# Fitting a nanobody to an acidic helix and strand on a thioredoxin-like protein

A surface rich in carboxylates poses a chemical problem: its charged groups are well hydrated, and a binder must compensate for any water it displaces. The target here was a bacterial thioredoxin-like fold domain-containing protein, and the site ran from a helix through a short loop into a β-strand, mixing acidic, polar and aliphatic side chains. All structures and binding outcomes below were computed, and none was measured.

Target sequence: MEIKVLGPGCAKCKEAEKVVLEAVTESGVDATVEKVADFQQIASFGVFSTPAVVINGEVKVVGKVPSKTDVLSWLK

Starting nanobody sequence: QLQLVESGGGLVQAGGSMRLSCAASGTIYYYVMGWHRQAPGKQRELVAKIRGRRADYDDSVKGRFTISRDNTKNTVYLQMNSLKVEDTAVYYCAARSVLKGGGEYWGQGTQVTVSS

This is the structural model for those sequences.
């Protein structure tokens, strides 16, 4: 499972990264988390508002920090 | 940089038990922690790993070994029961970050020798 947190490092982007890491750790899912801060890479996902979370190439949320519960539901 | 130090190895009679400990220099919360072993002349092999609360074991040790972690003490344990001569090896603690590019860290190893 491949998870990407898209964002240039703003406060909400850092919070989203923390939430994703906590969810991955708590779930025990075999996943890799990548931070993507490059604007052209972010845009290549069709994403124009950050933070965003992408799981196995599918955009799960755009422009807000997800809850840990939401992320856990996406890891099922 | 995470440093790992194993302890608890030594000589034990077949059928006996031993508990290995791995102390980390920092938080292990975000790491997949594992134990590997290498017998003389063999490749290093995964024995057990723990991801959050999920433990996975090599078939050769299932039912005999138990991996656990204490995130407040930054320590990982391997409880080894019903030891066999073929369990003789150097046991290494390993940590792998779930972050891409976050690194992989290894301890120096602790010798476990099981005598018949």
């Amino acid at each position: 499972m491949e998870i990407k947190v898209l964002g240039p490092g703003c406060a909400k982007c850092k919070e989203a990264e923390k939430v994703v890491l906590e969810a991955v750790t708590e779930s025990g899912v075999d996943a890799t988390v990548e931070k993507v801060a490059d604007f052209q890479q972010i845009a290549s996902f069709g994403v124009f508002s950050t933070p965003a979370v992408v799981i196995n190439g599918e955009v799960k949320v755009v422009g807000k920090v997800p809850s840990k519960t939401d992320v856990l539901s996406w890891l099922k | 940089q995470l440093q790992l130090v194993e302890s608890g190895g030594g000589l034990v009679q077949a059928g006996g038990s031993m508990r290995l400990s791995c102390a980390a220099s920092g938080t292990i919360y975000y790491y997949v922690m594992g134990w590997h072993r290498q017998a003389p002349g063999k490749q290093r092999e995964l024995v057990a790993k723990i991801r959050g609360r999920r433990a996975d074991y090599d078939d050769s040790v299932k039912g005999r070994f138990t991996i656990s972690r204490d995130n407040t003490k930054n320590t990982v344990y391997l409880q080894m029961n019903s030891l066999k001569v073929e369990d003789t090896a150097v046991y290494y603690c390993a940590a792998r970050s779930v972050l891409k590019g976050g690194g992989e860290y290894w301890g120096q190893g602790t010798q476990v020798t099981v005598s018949s």

Residues are numbered sequentially along each chain, without an antibody numbering scheme. Every change was made in the binder, and each mutant was compared with the parent sequence, meaning the best design up to that point.

## 1. G52A+V98K+K100L

In the binder's CDR3 loop, V98 and K100 made backbone hydrogen bonds to target V33, and K100 also lay against target T32 and formed a salt bridge with E34. In CDR2, G52 grazed target T25. Predicted binding was greatly reduced, and the mutant could not be placed reliably. Losing the salt bridge or bringing a charge near the target's aliphatic residues could each have contributed.

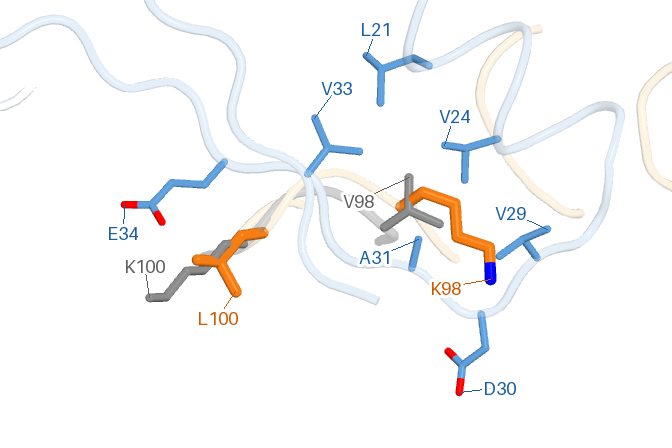
V98K and K100L near target L21, V24, V33 and E34, with old side chains in gray, new ones in orange and target residues in blue. Each close-up shows one of several predicted models, with close polar atoms joined by dashes; a bond that most other predictions lack is treated as absent in the text.

## 2. G52H

Binder G52, which only brushed target T25, received an imidazole side chain. Computed binding went down, and no dependable complex emerged. There may have been little room beside the helix, or the loop may have needed glycine's backbone freedom.

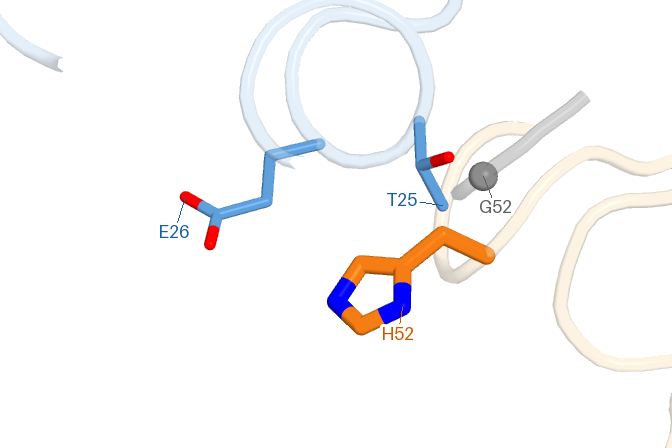
G52H beside target T25 and E26.

## 3. Y30R+R51K+L99F

Binder Y30, in CDR1, rested on target L21, while binder L99 touched L21, V33 and K35. Binder R51 lay over target G28 and paired with D30. The result was a large predicted loss, with no trustworthy binding geometry. Disturbed packing around target L21 was one plausible cause, though the changes could not be separated.

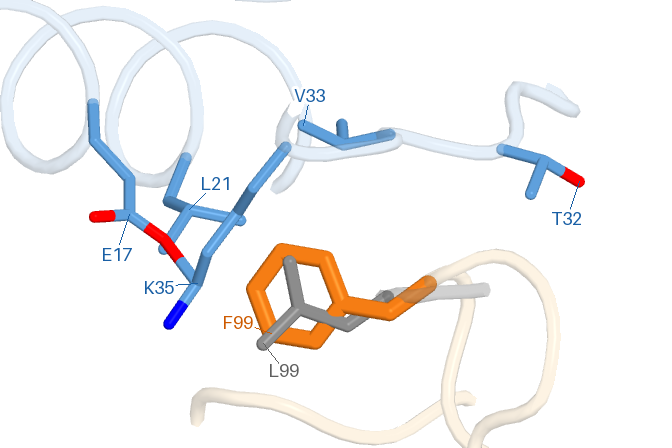
L99F, overlaid on the parent's pose, with target E17, L21, V33 and K35.

## 4. Y29T

The ring of binder Y29 lay against E22 and T25 on the target helix. With threonine there, the modelled interaction got weaker. The new contacts were uncertain, but a short, branched side chain probably could not cover the same surface.

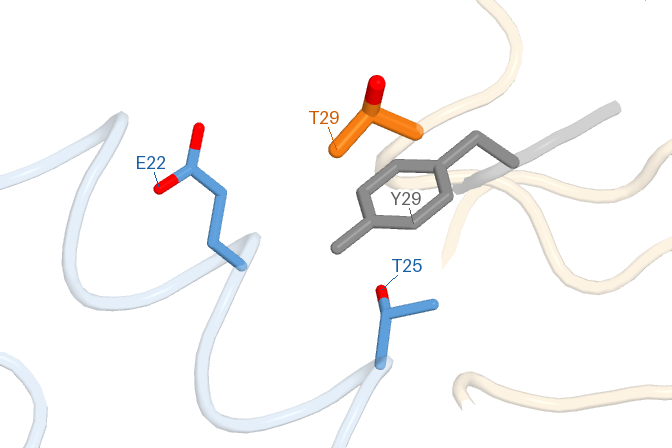
Y29T next to target E22 and T25.

## 5. R51K+R54L+R96K

Binder R51 and R96 both formed salt bridges with target D30, and binder R54 skimmed target G28. Predicted binding was reduced, and the pose was unresolved. Lysine keeps arginine's charge but differs in reach and hydrogen-bond geometry, so either that difference or the leucine at 54 may have mattered.

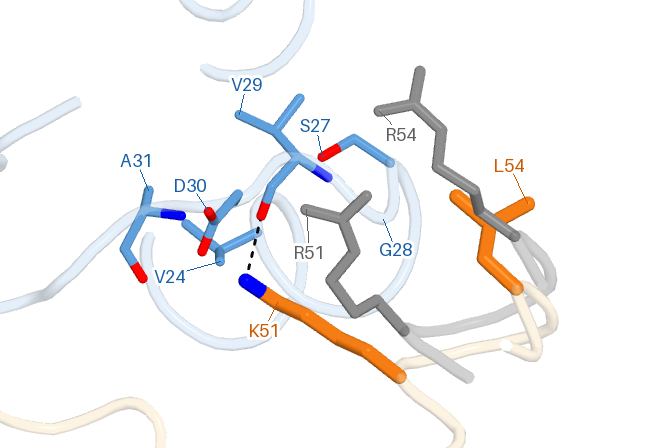
R51K and R54L by target S27, G28, V29 and D30.

## 6. Y29H

Histidine replaced binder Y29, which leaned on target E22 and T25. This brought a predicted loss, without a reliable structure to inspect. Together with Y29T, it suggested that smaller polar side chains, even aromatic ones, were poor substitutes for tyrosine here.

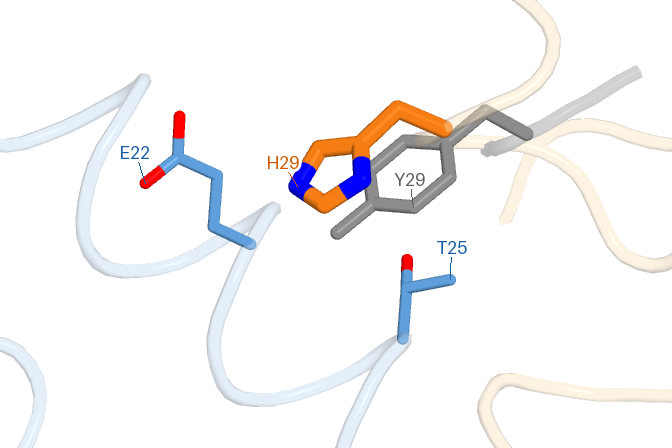
Y29H alongside target E22 and T25.

## 7. R51L

Binder R51 contacted the target loop at G28 and made a salt bridge with D30. Predicted binding was greatly improved, and this mutant became the parent sequence. L51 gave up the salt bridge and settled against target T25 and G28. An exposed ion pair often barely repays the cost of dehydrating its charges, so nonpolar packing at the end of the helix was probably worth more.

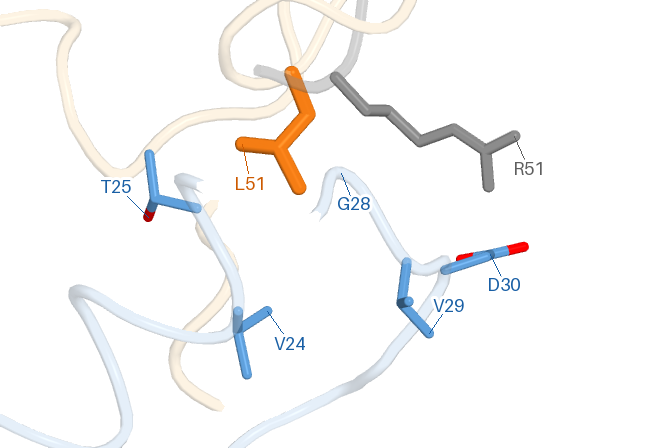
R51L among target V24, T25, G28 and D30.

## 8. D56T+K100R+G103P

Binder D56 and G103 had no persistent target contacts, whereas K100 engaged target T32, the V33 backbone and the E34 carboxylate. Computed binding went up, and all three changes were carried forward.

R100 kept the lysine's contacts and added a salt bridge to target E2, while binder Y30 gained contact with target T25. Arginine's broad guanidinium group can span neighbouring carboxylates, but removing an acid at 56 or stiffening CDR3 with proline could also have helped.

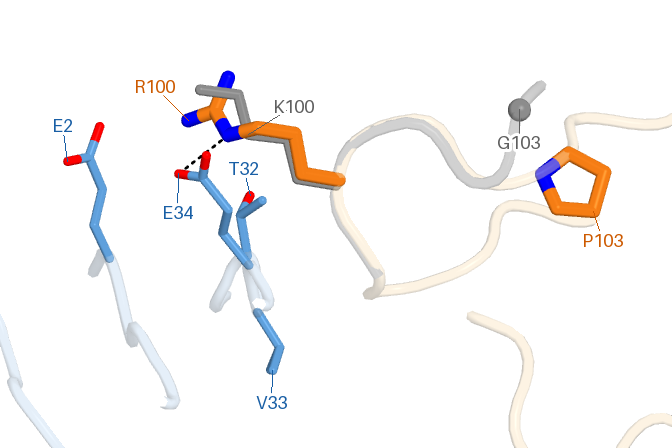
K100R and G103P with target E2, T32, V33 and E34.

## 9. Y29F+Y30F+L51I

In the parent sequence, binder Y29 touched target T25, and binder Y30 covered L21, E22 and T25, with a hydrogen bond to E22. Binder L51 sat on target V24, T25 and G28. The modelled interaction got much weaker.

F29 only grazed the helix, F30 lost the hydrogen bond and T25, and I51 retained only G28. A new backbone hydrogen bond between binder G52 and target T25 did not compensate. Looser side-chain packing around T25 was a likely cause, shared among the changes.

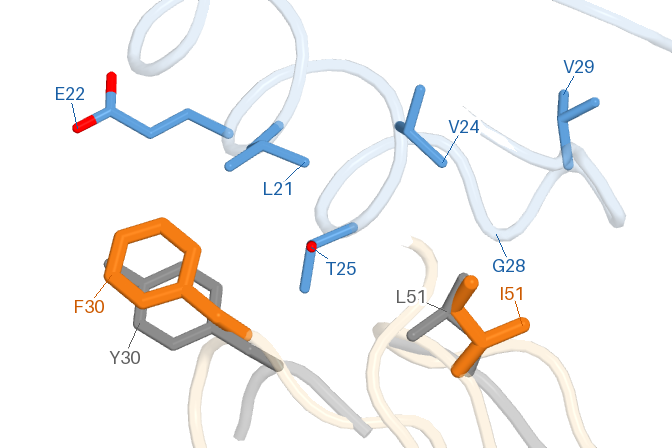
L51I and Y30F against target L21, E22, V24, T25 and G28.

## 10. R100K

Binder R100, which paired with target E2 and E34, was returned to lysine. Predicted binding was essentially unchanged, and the parent sequence kept arginine. K100 lost the E2 salt bridge but preserved the contacts with target T32, V33 and E34. Reaching E2 therefore seemed to add little, and the contacts left the gain in mutant 8 largely unexplained.

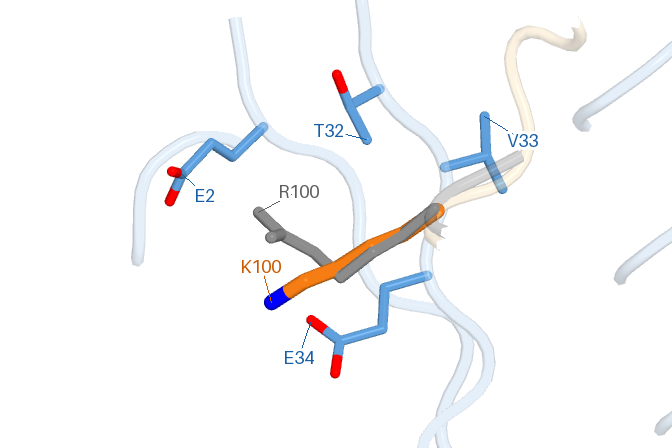
R100K facing target E2, T32, V33 and E34.

## 11. Y30F+V98I+P103G

Binder Y30 lay along the target helix and hydrogen-bonded to E22. Binder V98 touched target V24 and bonded to the V33 backbone, while P103 made no lasting contact. A predicted gain followed, making this the new parent sequence.

I98 kept valine's contacts and also reached target L21, F30 rested on L21 and E22 without the hydrogen bond, and binder L99 gained contact with target K35. Isoleucine's extra carbon may have filled the nonpolar patch better, although no mutant isolated it. Y30F had also appeared in mutant 9, a reminder that a combination's outcome cannot be assigned to each member.

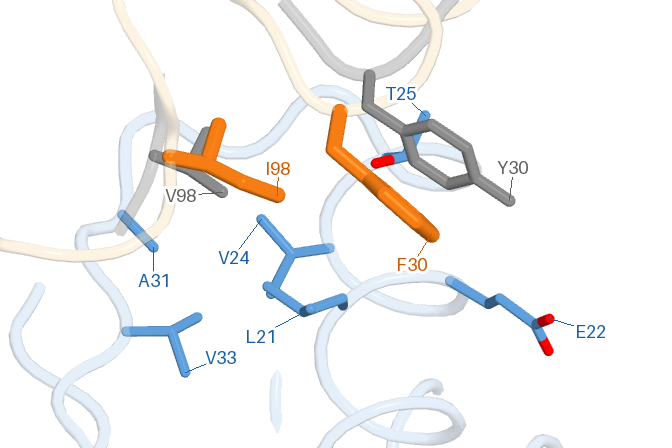
V98I and Y30F near target L21, E22, V24 and V33.

## 12. F30N+I98W+R100K

Binder F30 and I98 shared target L21 and touched E22 and V24, respectively, while binder R100 paired with E2 and E34. Computed binding went down sharply, leaving no credible pose. Since R100K alone had been neutral, the likelier causes were a small polar residue at 30, an oversized one at 98, or both.

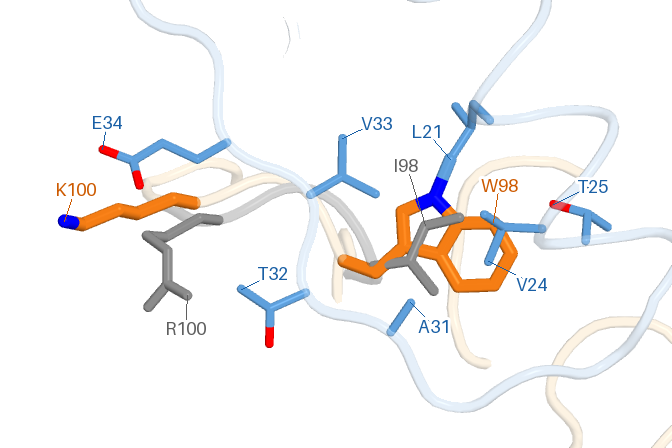
I98W and R100K with target L21, V24, V33 and E34.

## 13. F30Y+A55T+L99W

Binder F30 contacted target L21 and E22, binder L99 lay on V33 and K35, and A55 had no stable target partner. The predicted loss was large. W99 spread onto target E17 and L21, and Y30 kept phenylalanine's contacts, but binder L51 lost target V24. Tyrosine had been tolerated at 30 in earlier parents, so the bulky indole may have shifted the binder, adding contacts locally at a cost elsewhere.

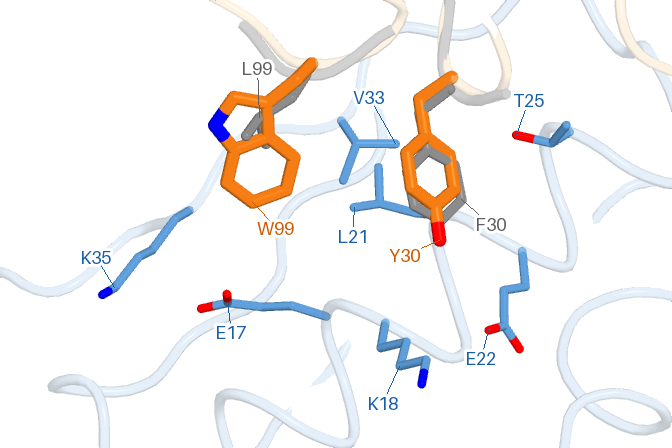
L99W and F30Y beside target E17, L21, E22, V33 and K35.

## 14. F30D

The phenyl ring of binder F30 covered target L21 and E22. With aspartate in its place, predicted binding was strongly reduced. The new side chain made only a glancing contact with target T25. It probably both forfeited nonpolar packing and brought a negative charge too near E22.

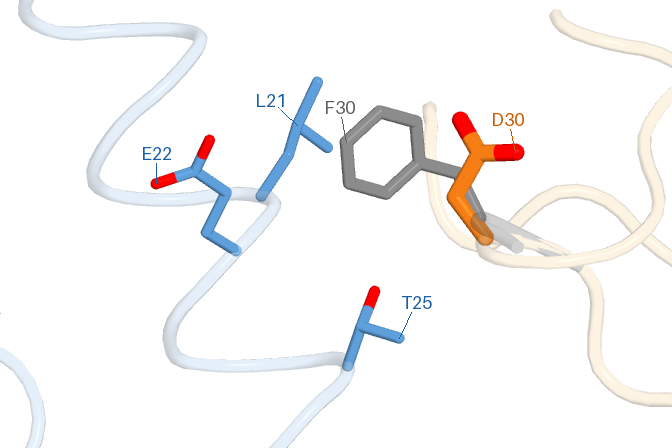
Binder F30D opposite target L21, E22 and T25.

## 15. Y29E+R54L+R100L

Binder Y29 rested on target T25, binder R54 touched G28 and hydrogen-bonded to the S27 backbone, and binder R100 paired with E2 and E34. The modelled interaction weakened. E29 scarcely reached T25, and the leucines kept the packing but lost the arginines' side-chain polar bonds. Each change also made the binder more negative, which was probably unfavourable against an acidic site.

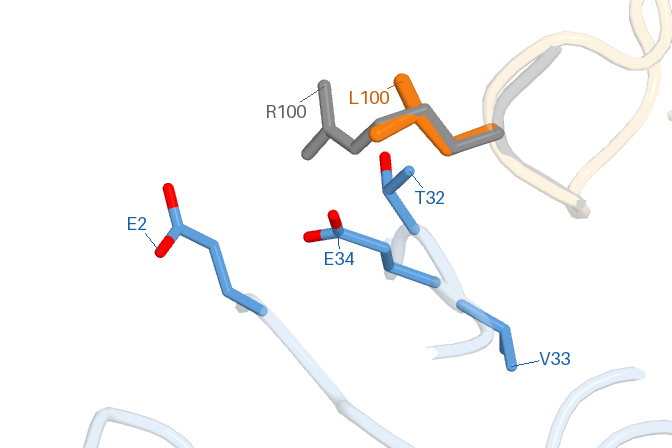
R100L next to target E2, T32, V33 and E34.

## 16. L51S

Binder L51 nestled against target V24, T25 and G28. Computed binding fell steeply with serine. S51 still touched G28 and formed a hydrogen bond to its backbone, but lost V24 and T25. As with arginine at this position, a polar interaction seemed a poor trade for leucine's nonpolar fit.

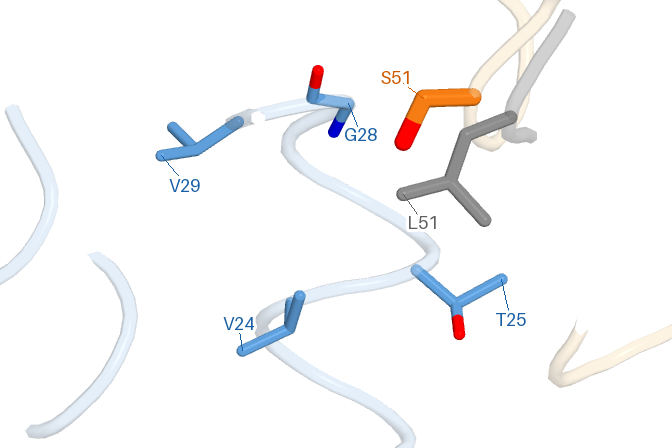
L51S by target V24, T25, G28 and V29.

## 17. Y29W+R54Y+R100Y

Binder Y29 met target T25, binder R54 engaged S27 and G28, and binder R100 bridged to E2 and E34. A large predicted loss resulted. W29 covered more of the helix, but the tyrosines lost the S27 hydrogen bond and the salt bridges. Binder F30, L51 and L99 also slipped off target E22, V24 and K35, respectively, with L99 now touching L21. The new rings may have displaced the interface as a whole.

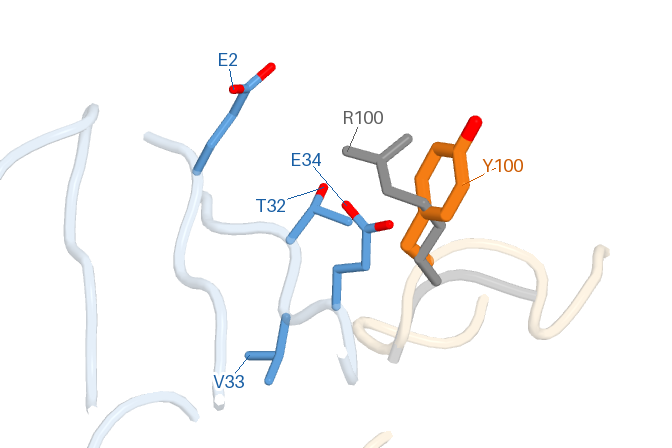
R100Y alongside target E2, T32, V33 and E34.

## 18. F30L+R96K+I98N

Binder F30 lay on target L21 and E22, while binder R96 only brushed target D30. Binder I98 covered target L21 and V24 and bonded to the V33 backbone. The modelled interaction became far weaker, and no reliable arrangement was found. Placing a polar amide against the aliphatic patch was a plausible cause, perhaps compounded by losing the ring at 30.

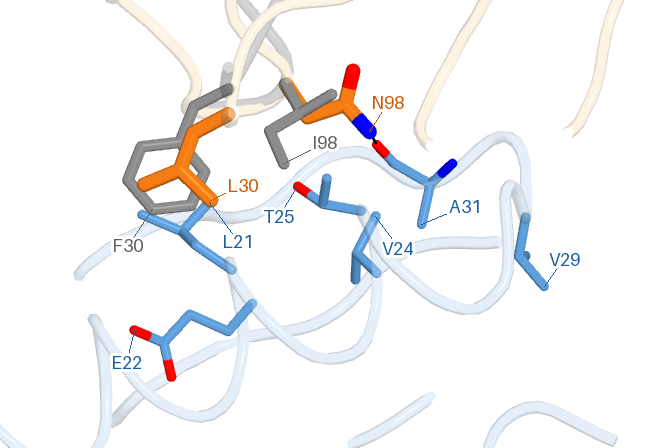
I98N and F30L near target L21, E22, V24 and A31.

## 19. F30W

Tryptophan replaced binder F30, which sat against target L21 and E22. Predicted binding was greatly reduced. W30 touched the same residues, so the contacts did not explain the loss, though the larger ring may have fitted less comfortably.

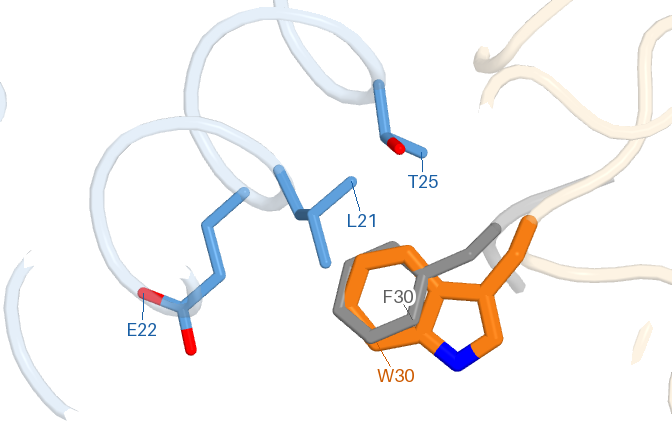
F30W against target L21, E22 and T25.

## The best design and what this target wants

Mutant 11 was the best design overall, differing from the start by Y30F+R51L+D56T+V98I+K100R. Its predicted binding was greatly improved over the starting sequence, and its interface was modelled with confidence.

Final nanobody sequence: QLQLVESGGGLVQAGGSMRLSCAASGTIYFYVMGWHRQAPGKQRELVAKILGRRATYDDSVKGRFTISRDNTKNTVYLQMNSLKVEDTAVYYCAARSILRGGGEYWGQGTQVTVSS

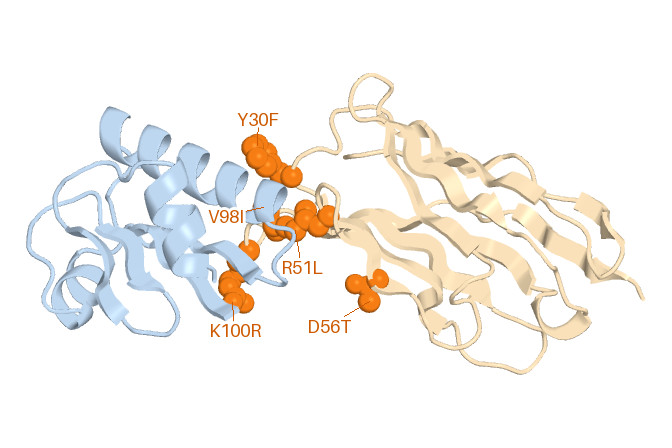
The whole final complex, with the target in pale blue, the binder in pale orange and side chains that differ from the start as orange spheres.

The predictions favoured closely fitted nonpolar side chains on the target helix, despite the surrounding acids. The clearest case was leucine at binder position 51, against target V24, T25 and G28, where it far outperformed arginine and serine. Binder position 30 suited phenylalanine over target L21 and E22, with tyrosine tolerated, and position 29 preferred tyrosine on target T25. Binder I98 and L99 extended the packing to the strand, although the evidence for them came only from combined changes.

Polar contacts bordered this patch. The backbones of binder residues 98 and 100 paired with target V33, and either arginine or lysine at 100 served to meet target E34. Binder R54 hydrogen-bonded to the target S27 backbone, though its contribution was never isolated.

The predictions disfavoured aspartate or tryptophan at binder position 30, smaller polar residues at 29 or 51, and histidine in place of G52. Combinations that put polar or very large residues at 98, aromatic rings at 99 or uncharged residues at 100 also fared poorly. Overall, they favoured side chains of matching size and shape over ones that simply touched more of the target.